Client: What is the target?

Consultant: It is the DNA replication protein DnaC from Clostridia, or possibly one domain of it.

Client: The target's sequence is: MVSDDGHQMVRQCRCAELRRQKALVERLFRQARIPKRFAGKRFDNFEVKRQERAWQVAKRYAEQYKTLKDKPQNGLCFVGPPGTGKSHLAYAILNELLPQQVVAVSGTVPDLLDSLRPKGGGNAEAEDRLELLKTAELVVLDDLGAERDSPWATERIYLIINARYAEQLPTIITSNLPLEELETGADGEVNLAWERIVSRIWEMCYVVIMDGDDYRRKDD

The starting binder, a 66-residue minibinder, is: QSFAFKLLYRFGRLSSYFFGDPEKQKKFYKAYKKLFKEYRKNKKKWEFDEEEAYKVFLEIIKKELQ

Folding the sequences together gives this model.
């Protein structure tokens, strides 16, 4: 920085470091697997009218993440009918955090579960994916609950949630159903695994309930 | 969505006021679970008696959040 030779070396070192940081952030975005539909979802393009408090909580979470991530309750769970903006807020948080080099993975629960099924190439890829969901710094589980009548799916979700609960790893969840409705199957009978999952979600996450009875806002 | 369900959800939205306060969030959740149990038990009846749903919800809220 001081001499001409030092200025060239410092400028070159700074340029190389900036390229490395940009490449890291680009890799973190690829690893996060944000769906194209949500890749542009940010706090500044969310329609806040009926969801102002949920938006404020999500924004504060993203702003305070570096402090919150080390606490026992360090996740968020957005609950409400379709079209209330749950996924928008979840991915807005992720889009805010990835440039800060947060290592994250996301996906809809059906897609994540599909990635956990063994394929013709054996179990190794599925086991790696499961381990990633159990240990990644931040995980977004979008659309939890549709799978609750599948014992295999329930076991996979339980393994992920329990591992993250035990290690106090931040988890962001969206659900179209009240969490308490996940505890019962279509037959009305209590599912003990889901009771345990829901109990852990309440301990891991701040649950934000979003009312969606205004049909004039048809943007998700 | 019935009136009672909408009332339950409107109460549930208050959870966002307790962000950053685990003890208040836990107390709120206890109240919310009791409201949900009563809603589930009285769902059909409350389609035709919105005033009872409101009174039961207020009684539970008052009791559990004191």
């Amino acid at each position: 920085m001081v001499s001409d030779d030092g200025h060239q070396m410092v400028r070159q070192c700074r340029c190389a470091e900036l390229r490395r940081q940009k490449a890291l952030v680009e890799r973190l975005f690829r690893q996060a697997r944000i769906p194209k539909r949500f890749a542009g979802k940010r706090f500044d393009n969310f329609e806040v009218k009926r969801q102002e408090r949920a938006w404020q909580v999500a924004k504060r979470y993203a702003e305070q993440y570096k402090t919150l991530k080390d606490k026992p309750q360090n996740g968020l769970c957005f609950v409400g009918p379709p079209g209330t903006g749950k996924s928008h807020l979840a991915y807005a948080i992720l889009n805010e955090l990835l440039p800060q080099q947060v290592v994250a993975v996301s996906g809809t629960v059906p897609d994540l579960l599909d990635s956990l099924r063994p394929k013709g190439g054996g179990n190794a890829e599925a086991e790696d994916r499961l381990e990633l969901l159990k240990t990644a710094e931040l995980v977004v589980l979008d659309d939890l609950g549709a799978e609750r009548d599948s014992p295999w799916a329930t076991e996979r979700i339980y393994l992920i949630i329990n591992a993250r609960y035990a290690e106090q790893l931040p988890t962001i969840i969206t659900s179209n159903l009240p969490l308490e409705e996940l505890e019962t199957g279509a037959d009305g009978e209590v599912n003990l695994a889901w009771e345990r999952i829901v109990s852990r979600i309440w301990e891991m996450c701040y649950v934000v309930i979003m009312d969606g009875d205004d049909y004039r806002r048809k943007d998700d | 969505q019935s009136f009672a369900f909408k009332l339950l959800y409107r109460f549930g939205r208050l959870s966002s006021y307790f962000f950053g306060d685990p003890e208040k969030q836990k107390k709120f959740y206890k109240a919310y679970k009791k409201l949900f149990k009563e809603y589930r038990k009285n769902k059909k009846k409350w389609e035709f008696d919105e005033e009872e749903a409101y009174k039961v919800f207020l009684e539970i809220i008052k009791k559990e959040l004191q």

Where does it sit?

Consultant: Its first two helices and the loop between them lie across a target strand that includes Y206, V207 and I209. Around that strand are the target's W202, a stretch from P178 to E181, and a helix bearing R53. All the structures here, and every verdict on whether binding rises, falls or holds, are computed rather than measured.

Client: Is binding worse or better with L14M, in the binder's first helix?

Consultant: Neither; it is predicted to be about the same. Both leucine and methionine lack a steady target contact here, so the swap probably matters little. Binder Q25 gains a hydrogen bond to target Q73, without evident benefit. The starting design remains the parent, the best so far, on which each round builds.

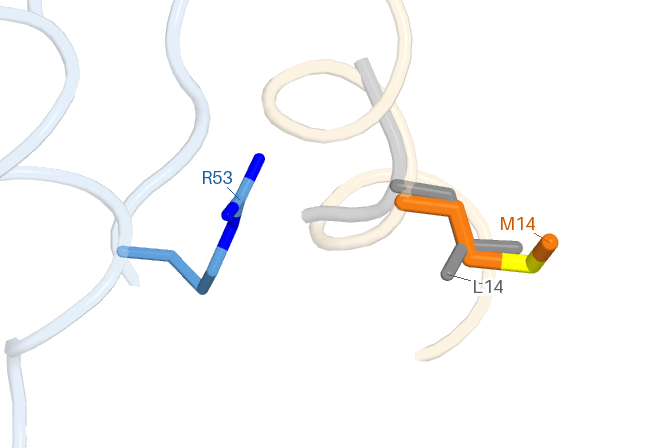
L14M near target R53, with the old side chain gray, the new one orange and target residues blue. Each close-up shows one of several predicted models, with close polar atoms joined by dashes; the text counts only contacts that most of the models share.

Client: Does Q25L, in the second helix, reduce affinity?

Consultant: Yes, predicted affinity decreases. Glutamine rests against target Y206, whereas the leucine variant cannot be placed reliably on the target. Leucine's side chain cannot form hydrogen bonds, so this spot may need a polar group, though that is only an inference. Q25 stays.

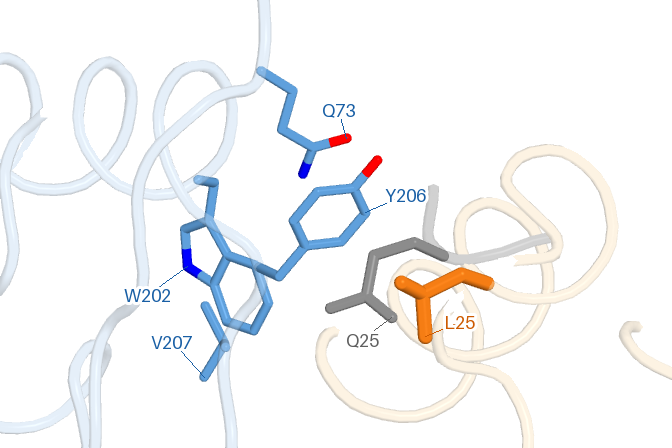
Q25L with target Q73, W202, Y206 and V207.

Client: How does Y29R, one turn further along, look for binding?

Consultant: Promising: modelled binding improves. Arginine lies against target W202, as tyrosine did, and binder Y9 gains contact with target G80. A positive charge can interact favorably with a tryptophan ring, and may also suit the target's nearby E180 and E183, although no salt bridge appears. Y29R joins the parent.

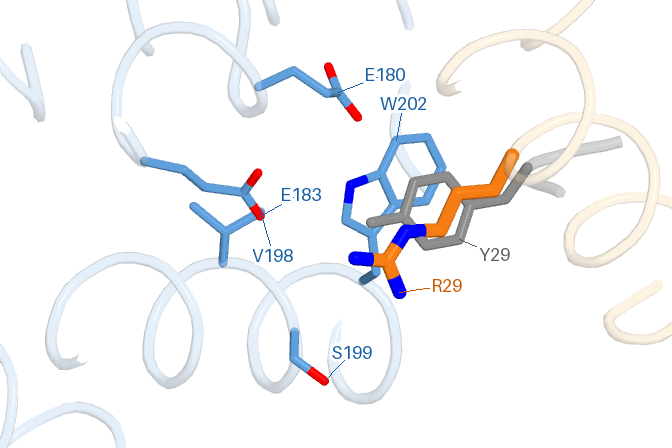
Y29R with target W202, E180, E183 and S199.

Client: Is binding worse or better with Y39F, later in that helix?

Consultant: Neither, according to the prediction. Tyrosine only grazes target E181, and phenylalanine, without the hydroxyl, has no lasting contact. That touch apparently contributes little, and the parent is unchanged.

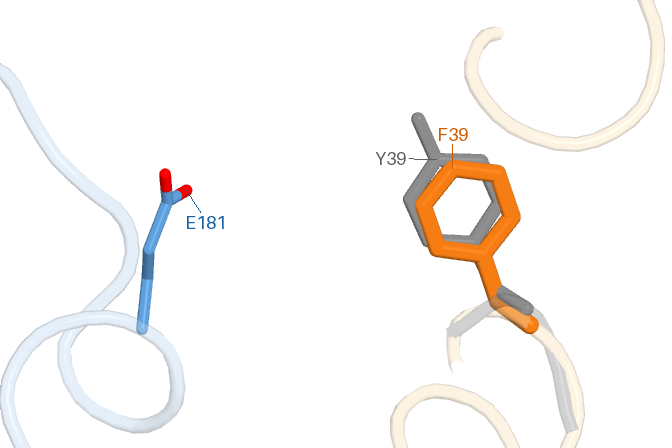
Y39F beside target E181.

Client: Does Y39W reduce affinity?

Consultant: No, computed affinity seems steady. The larger ring still only brushes target E181, while binder Y9 loses its contact with G80. Position 39 seems too peripheral for the choice of aromatic ring to matter. The tyrosine stays.

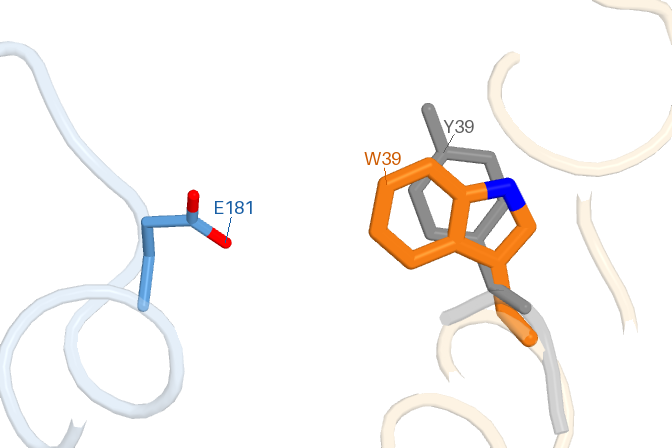
Y39W beside target E181.

Client: How does R10S, in the first helix, look for binding?

Consultant: Unremarkable, with predicted binding about the same. Arginine is in marginal contact with target D211, and serine has no steady partner. Binder Q25 gains a hydrogen bond to the backbone of target V207, while Y9 leaves G80 and P178. The positive charge appears dispensable in this parent, but the substitution offers no advantage and is dropped.

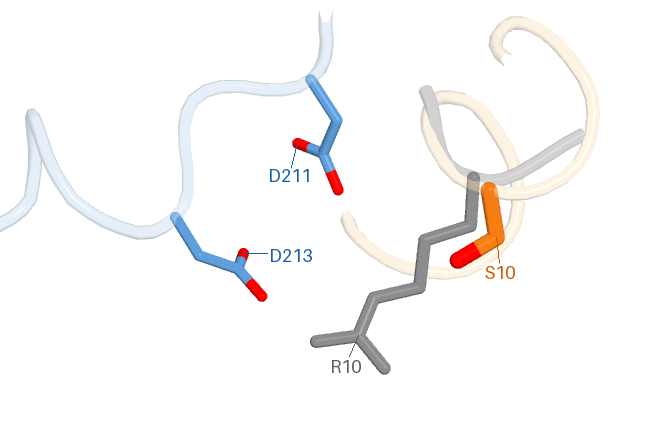
R10S with target D211 and D213.

Client: Is binding worse or better with F36M, in the second helix?

Consultant: Worse, in the prediction. Phenylalanine covers target P178, E180 and E181, but methionine keeps only P178. Binder Y9 also loses G80 and P178. A flat ring probably spans the proline and the glutamates' carbon chains better than a slim, flexible side chain can. F36 is retained.

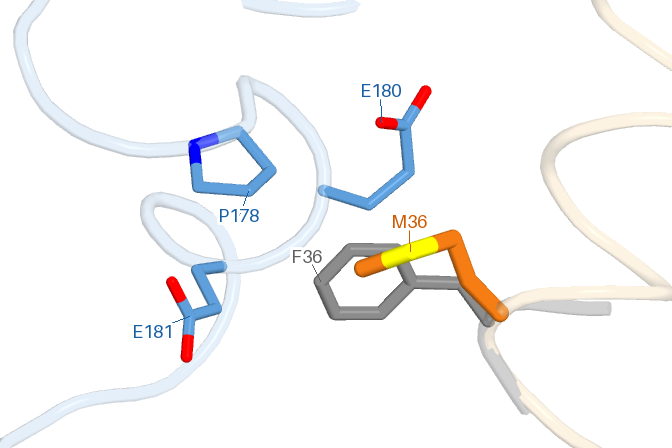
F36M with target P178, E180 and E181.

Client: Does F28M, in the same helix, reduce affinity?

Consultant: Yes, predicted affinity falls sharply. Phenylalanine nestles against target W202 and I209, and with methionine the binder has no dependable modelled position. Both side chains are hydrophobic, so the ring's shape and rigidity may be what this patch needs. F28 stays.

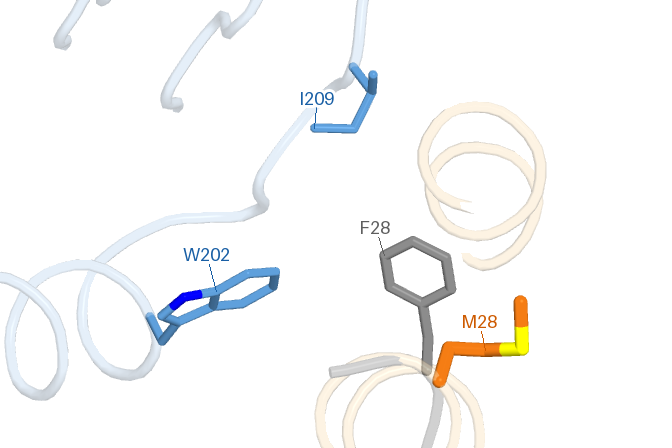
F28M with target W202 and I209.

Client: How does Y17F, in the first helix, look for binding?

Consultant: Neutral, with little change expected. Either ring lies against target R53, suggesting that the hydroxyl is optional. Binder Y9 loses G80 and P178 here too, evidently at little cost. The parent keeps Y17.

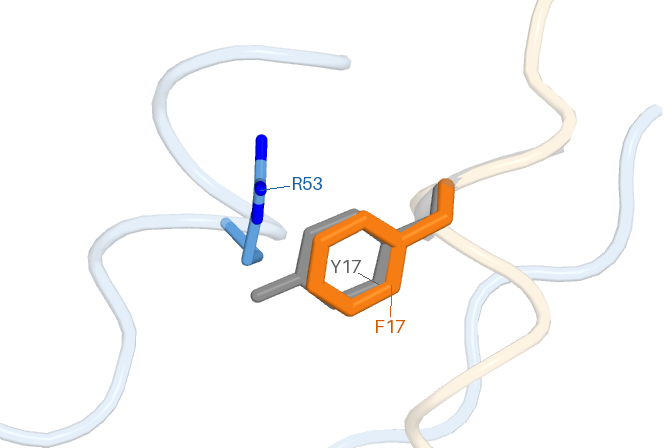
Y17F beside target R53.

Client: Is binding worse or better with R10Q?

Consultant: Neither; the computed result is much the same. A faint contact with target D211 gives way to a faint one with R217, and binder Y9 again loses G80 and P178. Like serine, glutamine suggests that this parent relies little on position 10. It is not adopted.

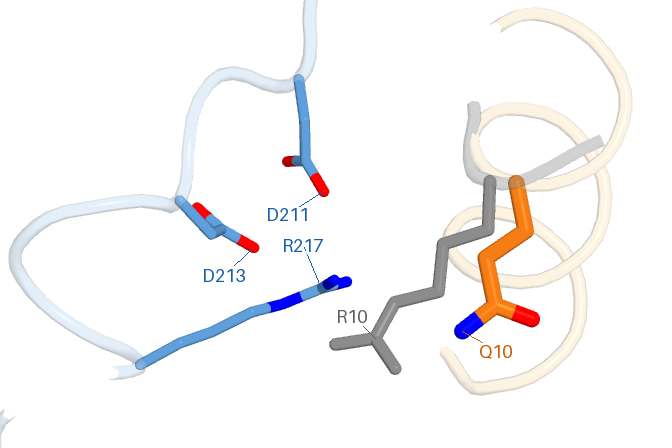
R10Q with target D211, D213 and R217.

Client: Does R29Q reduce affinity?

Consultant: Yes, modelled affinity drops. Glutamine keeps arginine's contact with target W202 and adds Y206. Elsewhere, the backbone of binder S15 gains a hydrogen bond to Y206, and binder K33 reaches W202, but F28 loses its hold on that tryptophan. The added contacts evidently do not compensate. Since tyrosine and glutamine both trail arginine, its charge plausibly matters. R29 stays.

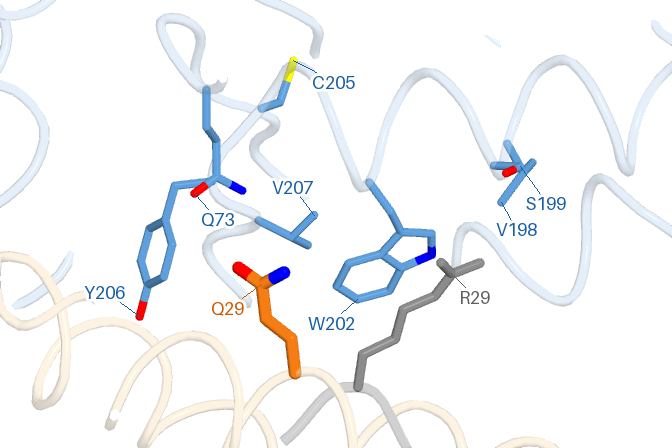
R29Q with target W202, Y206 and their neighbors.

Client: How does S16K, in the first helix, look for binding?

Consultant: Very poor: predicted binding deteriorates greatly. Serine sits against target R53 and hydrogen-bonds to it through its own backbone. The lysine variant yields no trustworthy arrangement. A long, positive side chain could both crowd and repel that arginine, though this round cannot separate size from charge. S16 is kept.

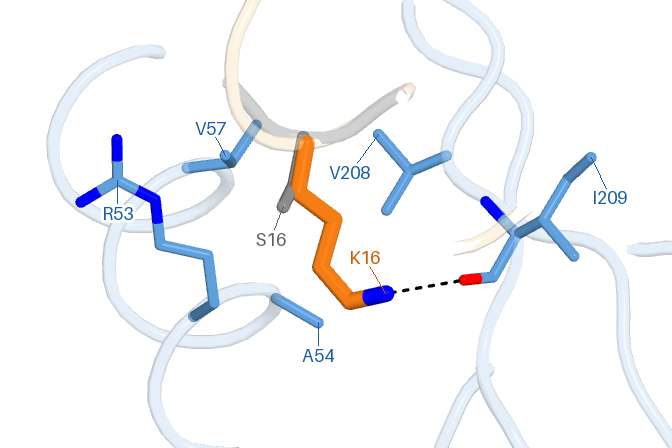
S16K with target R53, A54, V57, V208 and I209.

Client: Is binding worse or better with F28I?

Consultant: Worse, as modelled. Isoleucine holds no steady contact where phenylalanine meets target W202 and I209, and binder S15 loses its hydrogen bond to the I209 backbone. Together with the methionine result, this suggests that hydrophobicity without the broad ring is not enough. The parent keeps F28.

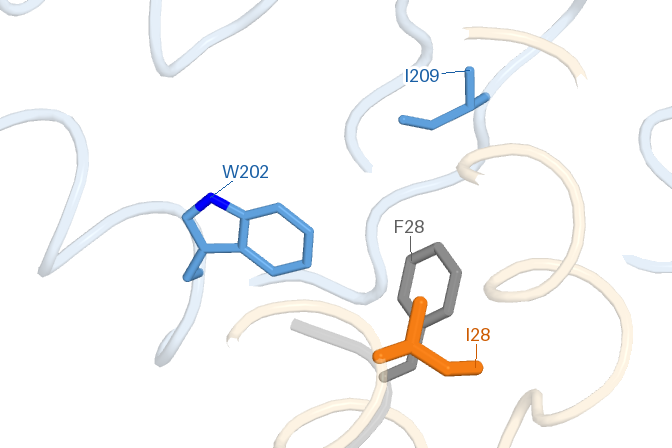
F28I with target W202 and I209.

Client: Does Y17W reduce affinity?

Consultant: Yes, affinity is expected to decrease. Tryptophan still leans on target R53, and binder Y9 loses P178, but that loss also occurs in neutral rounds, so the contacts do not explain the decline. Since phenylalanine is tolerated, the double ring may simply be too bulky. Y17 stays.

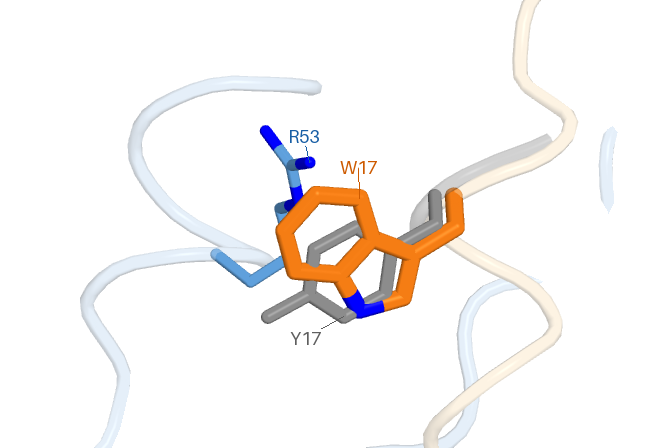
Y17W beside target R53.

Client: How does F36Y look for binding?

Consultant: Unremarkable; predicted binding holds about level. Tyrosine preserves the packing on target P178, E180 and E181. Binder R40 gains contact and a hydrogen bond with target T184, while Y9 loses G80 and P178. Set beside methionine, this supports the idea that the ring is what counts. The parent keeps phenylalanine.

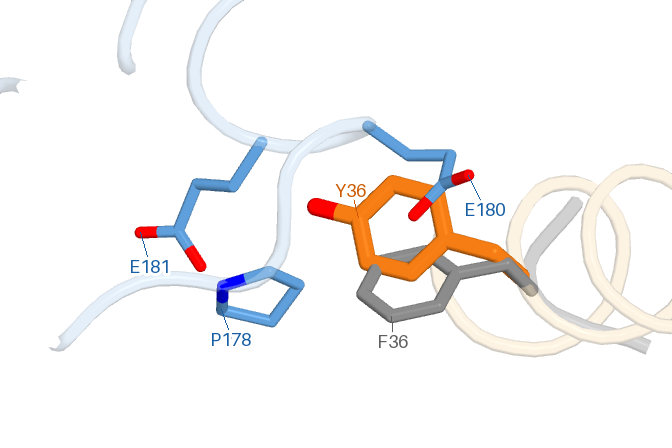
F36Y with target P178, E180 and E181.

Client: Is binding worse or better with S15E, in the first helix?

Consultant: Far worse, by prediction. In the parent, serine hydrogen-bonds to the backbone of target I209, while the glutamate variant settles into no reliable binding position. A short hydroxyl side chain suits a close approach to a strand, where glutamate probably lacks room and may bury its charge. S15 stays.

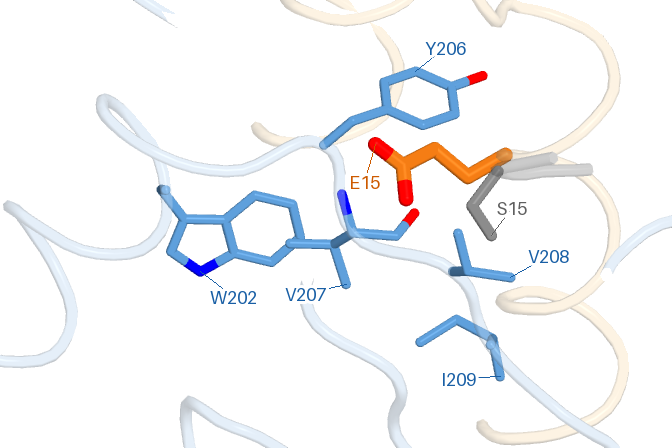
S15E with target W202 and the strand from Y206 to I209.

Client: Does Q25H reduce affinity?

Consultant: No, predicted affinity increases greatly. Where glutamine rests on target Y206, histidine packs against W202, Y206 and V207, and hydrogen-bonds to Q73 and the V207 backbone. Binder F19 gains contact with target L68, while Y9 loses G80 and P178. Histidine seems to succeed by combining a flat ring with polar nitrogens, both of which leucine lacks. Q25H is carried forward alongside Y29R.

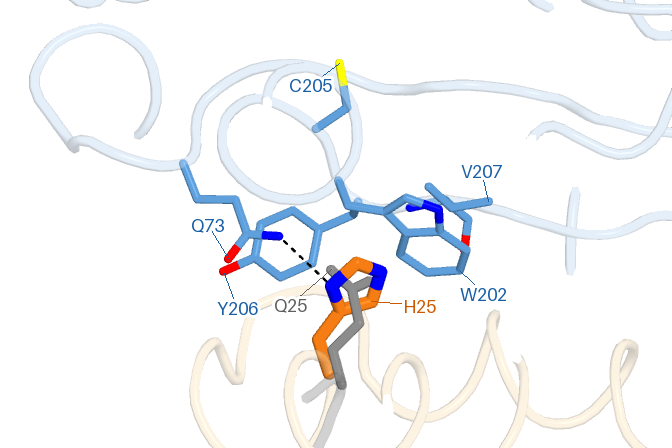
Q25H with target Q73, W202, Y206 and V207.

Client: How does R13S, in the first helix, look for binding?

Consultant: Promising, with better binding predicted. Arginine packs against target D211, whereas serine only skims R53, I209 and D211. Binder F5 gains contact with target P178 and E181, and Y9 trades I209 for G80. Serine offers little directly, so removing bulk may let the helix settle more favorably. R13S is kept.

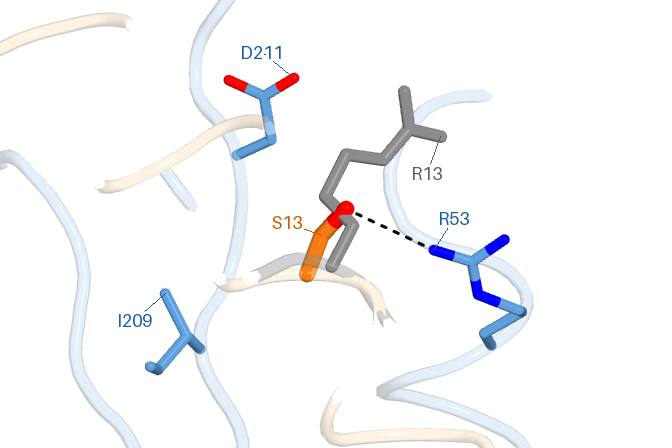
R13S with target R53, I209 and D211.

Client: Which design is best overall?

Consultant: The one combining Y29R, Q25H and R13S, which is predicted to bind far better than the start and has a confidently modelled interface. Its sequence is: QSFAFKLLYRFGSLSSYFFGDPEKHKKFRKAYKKLFKEYRKNKKKWEFDEEEAYKVFLEIIKKELQ

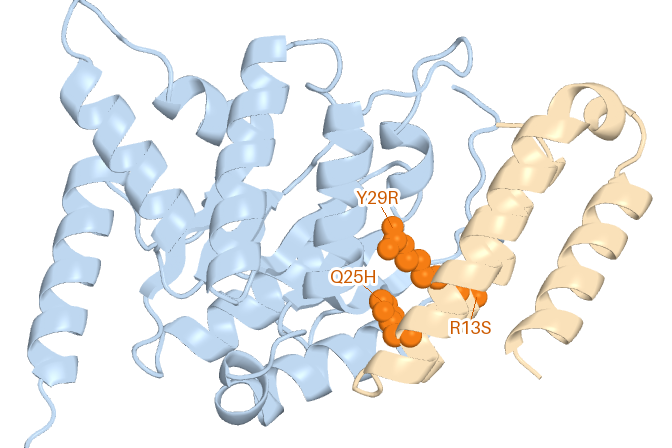
The whole final complex, with the target pale blue, the binder pale orange and the side chains that differ from the start as orange spheres.

Client: So what does this target want from a binder?

Consultant: Around target W202 and the neighboring strand, the predictions favor a polar ring, histidine, at binder position 25, phenylalanine at 28 and arginine at 29. They favor small serines in the first helix: S15 to hydrogen-bond with the backbone of target V207 and I209, S16 beside R53, and S13 in place of a long arginine. Phenylalanine or tyrosine suits position 17 against target R53, and position 36 over P178, E180 and E181.

Other binder residues contribute contacts in the final model but are untested. F19 sits among target V57, R60, Y61, L68, L76 and Y206, Y32 meets E180, W202 and I209, F5 and Y9 lie on P178, and R40 bonds to the E180 backbone. Positions 10, 14 and 39 tolerate the substitutions tried, although R10 forms a salt bridge with target D211 in the final model.

The predictions argue against long, charged side chains at 15 and 16, giving up the ring at 28 or 36, tryptophan at 17, leucine at 25 and losing the arginine at 29.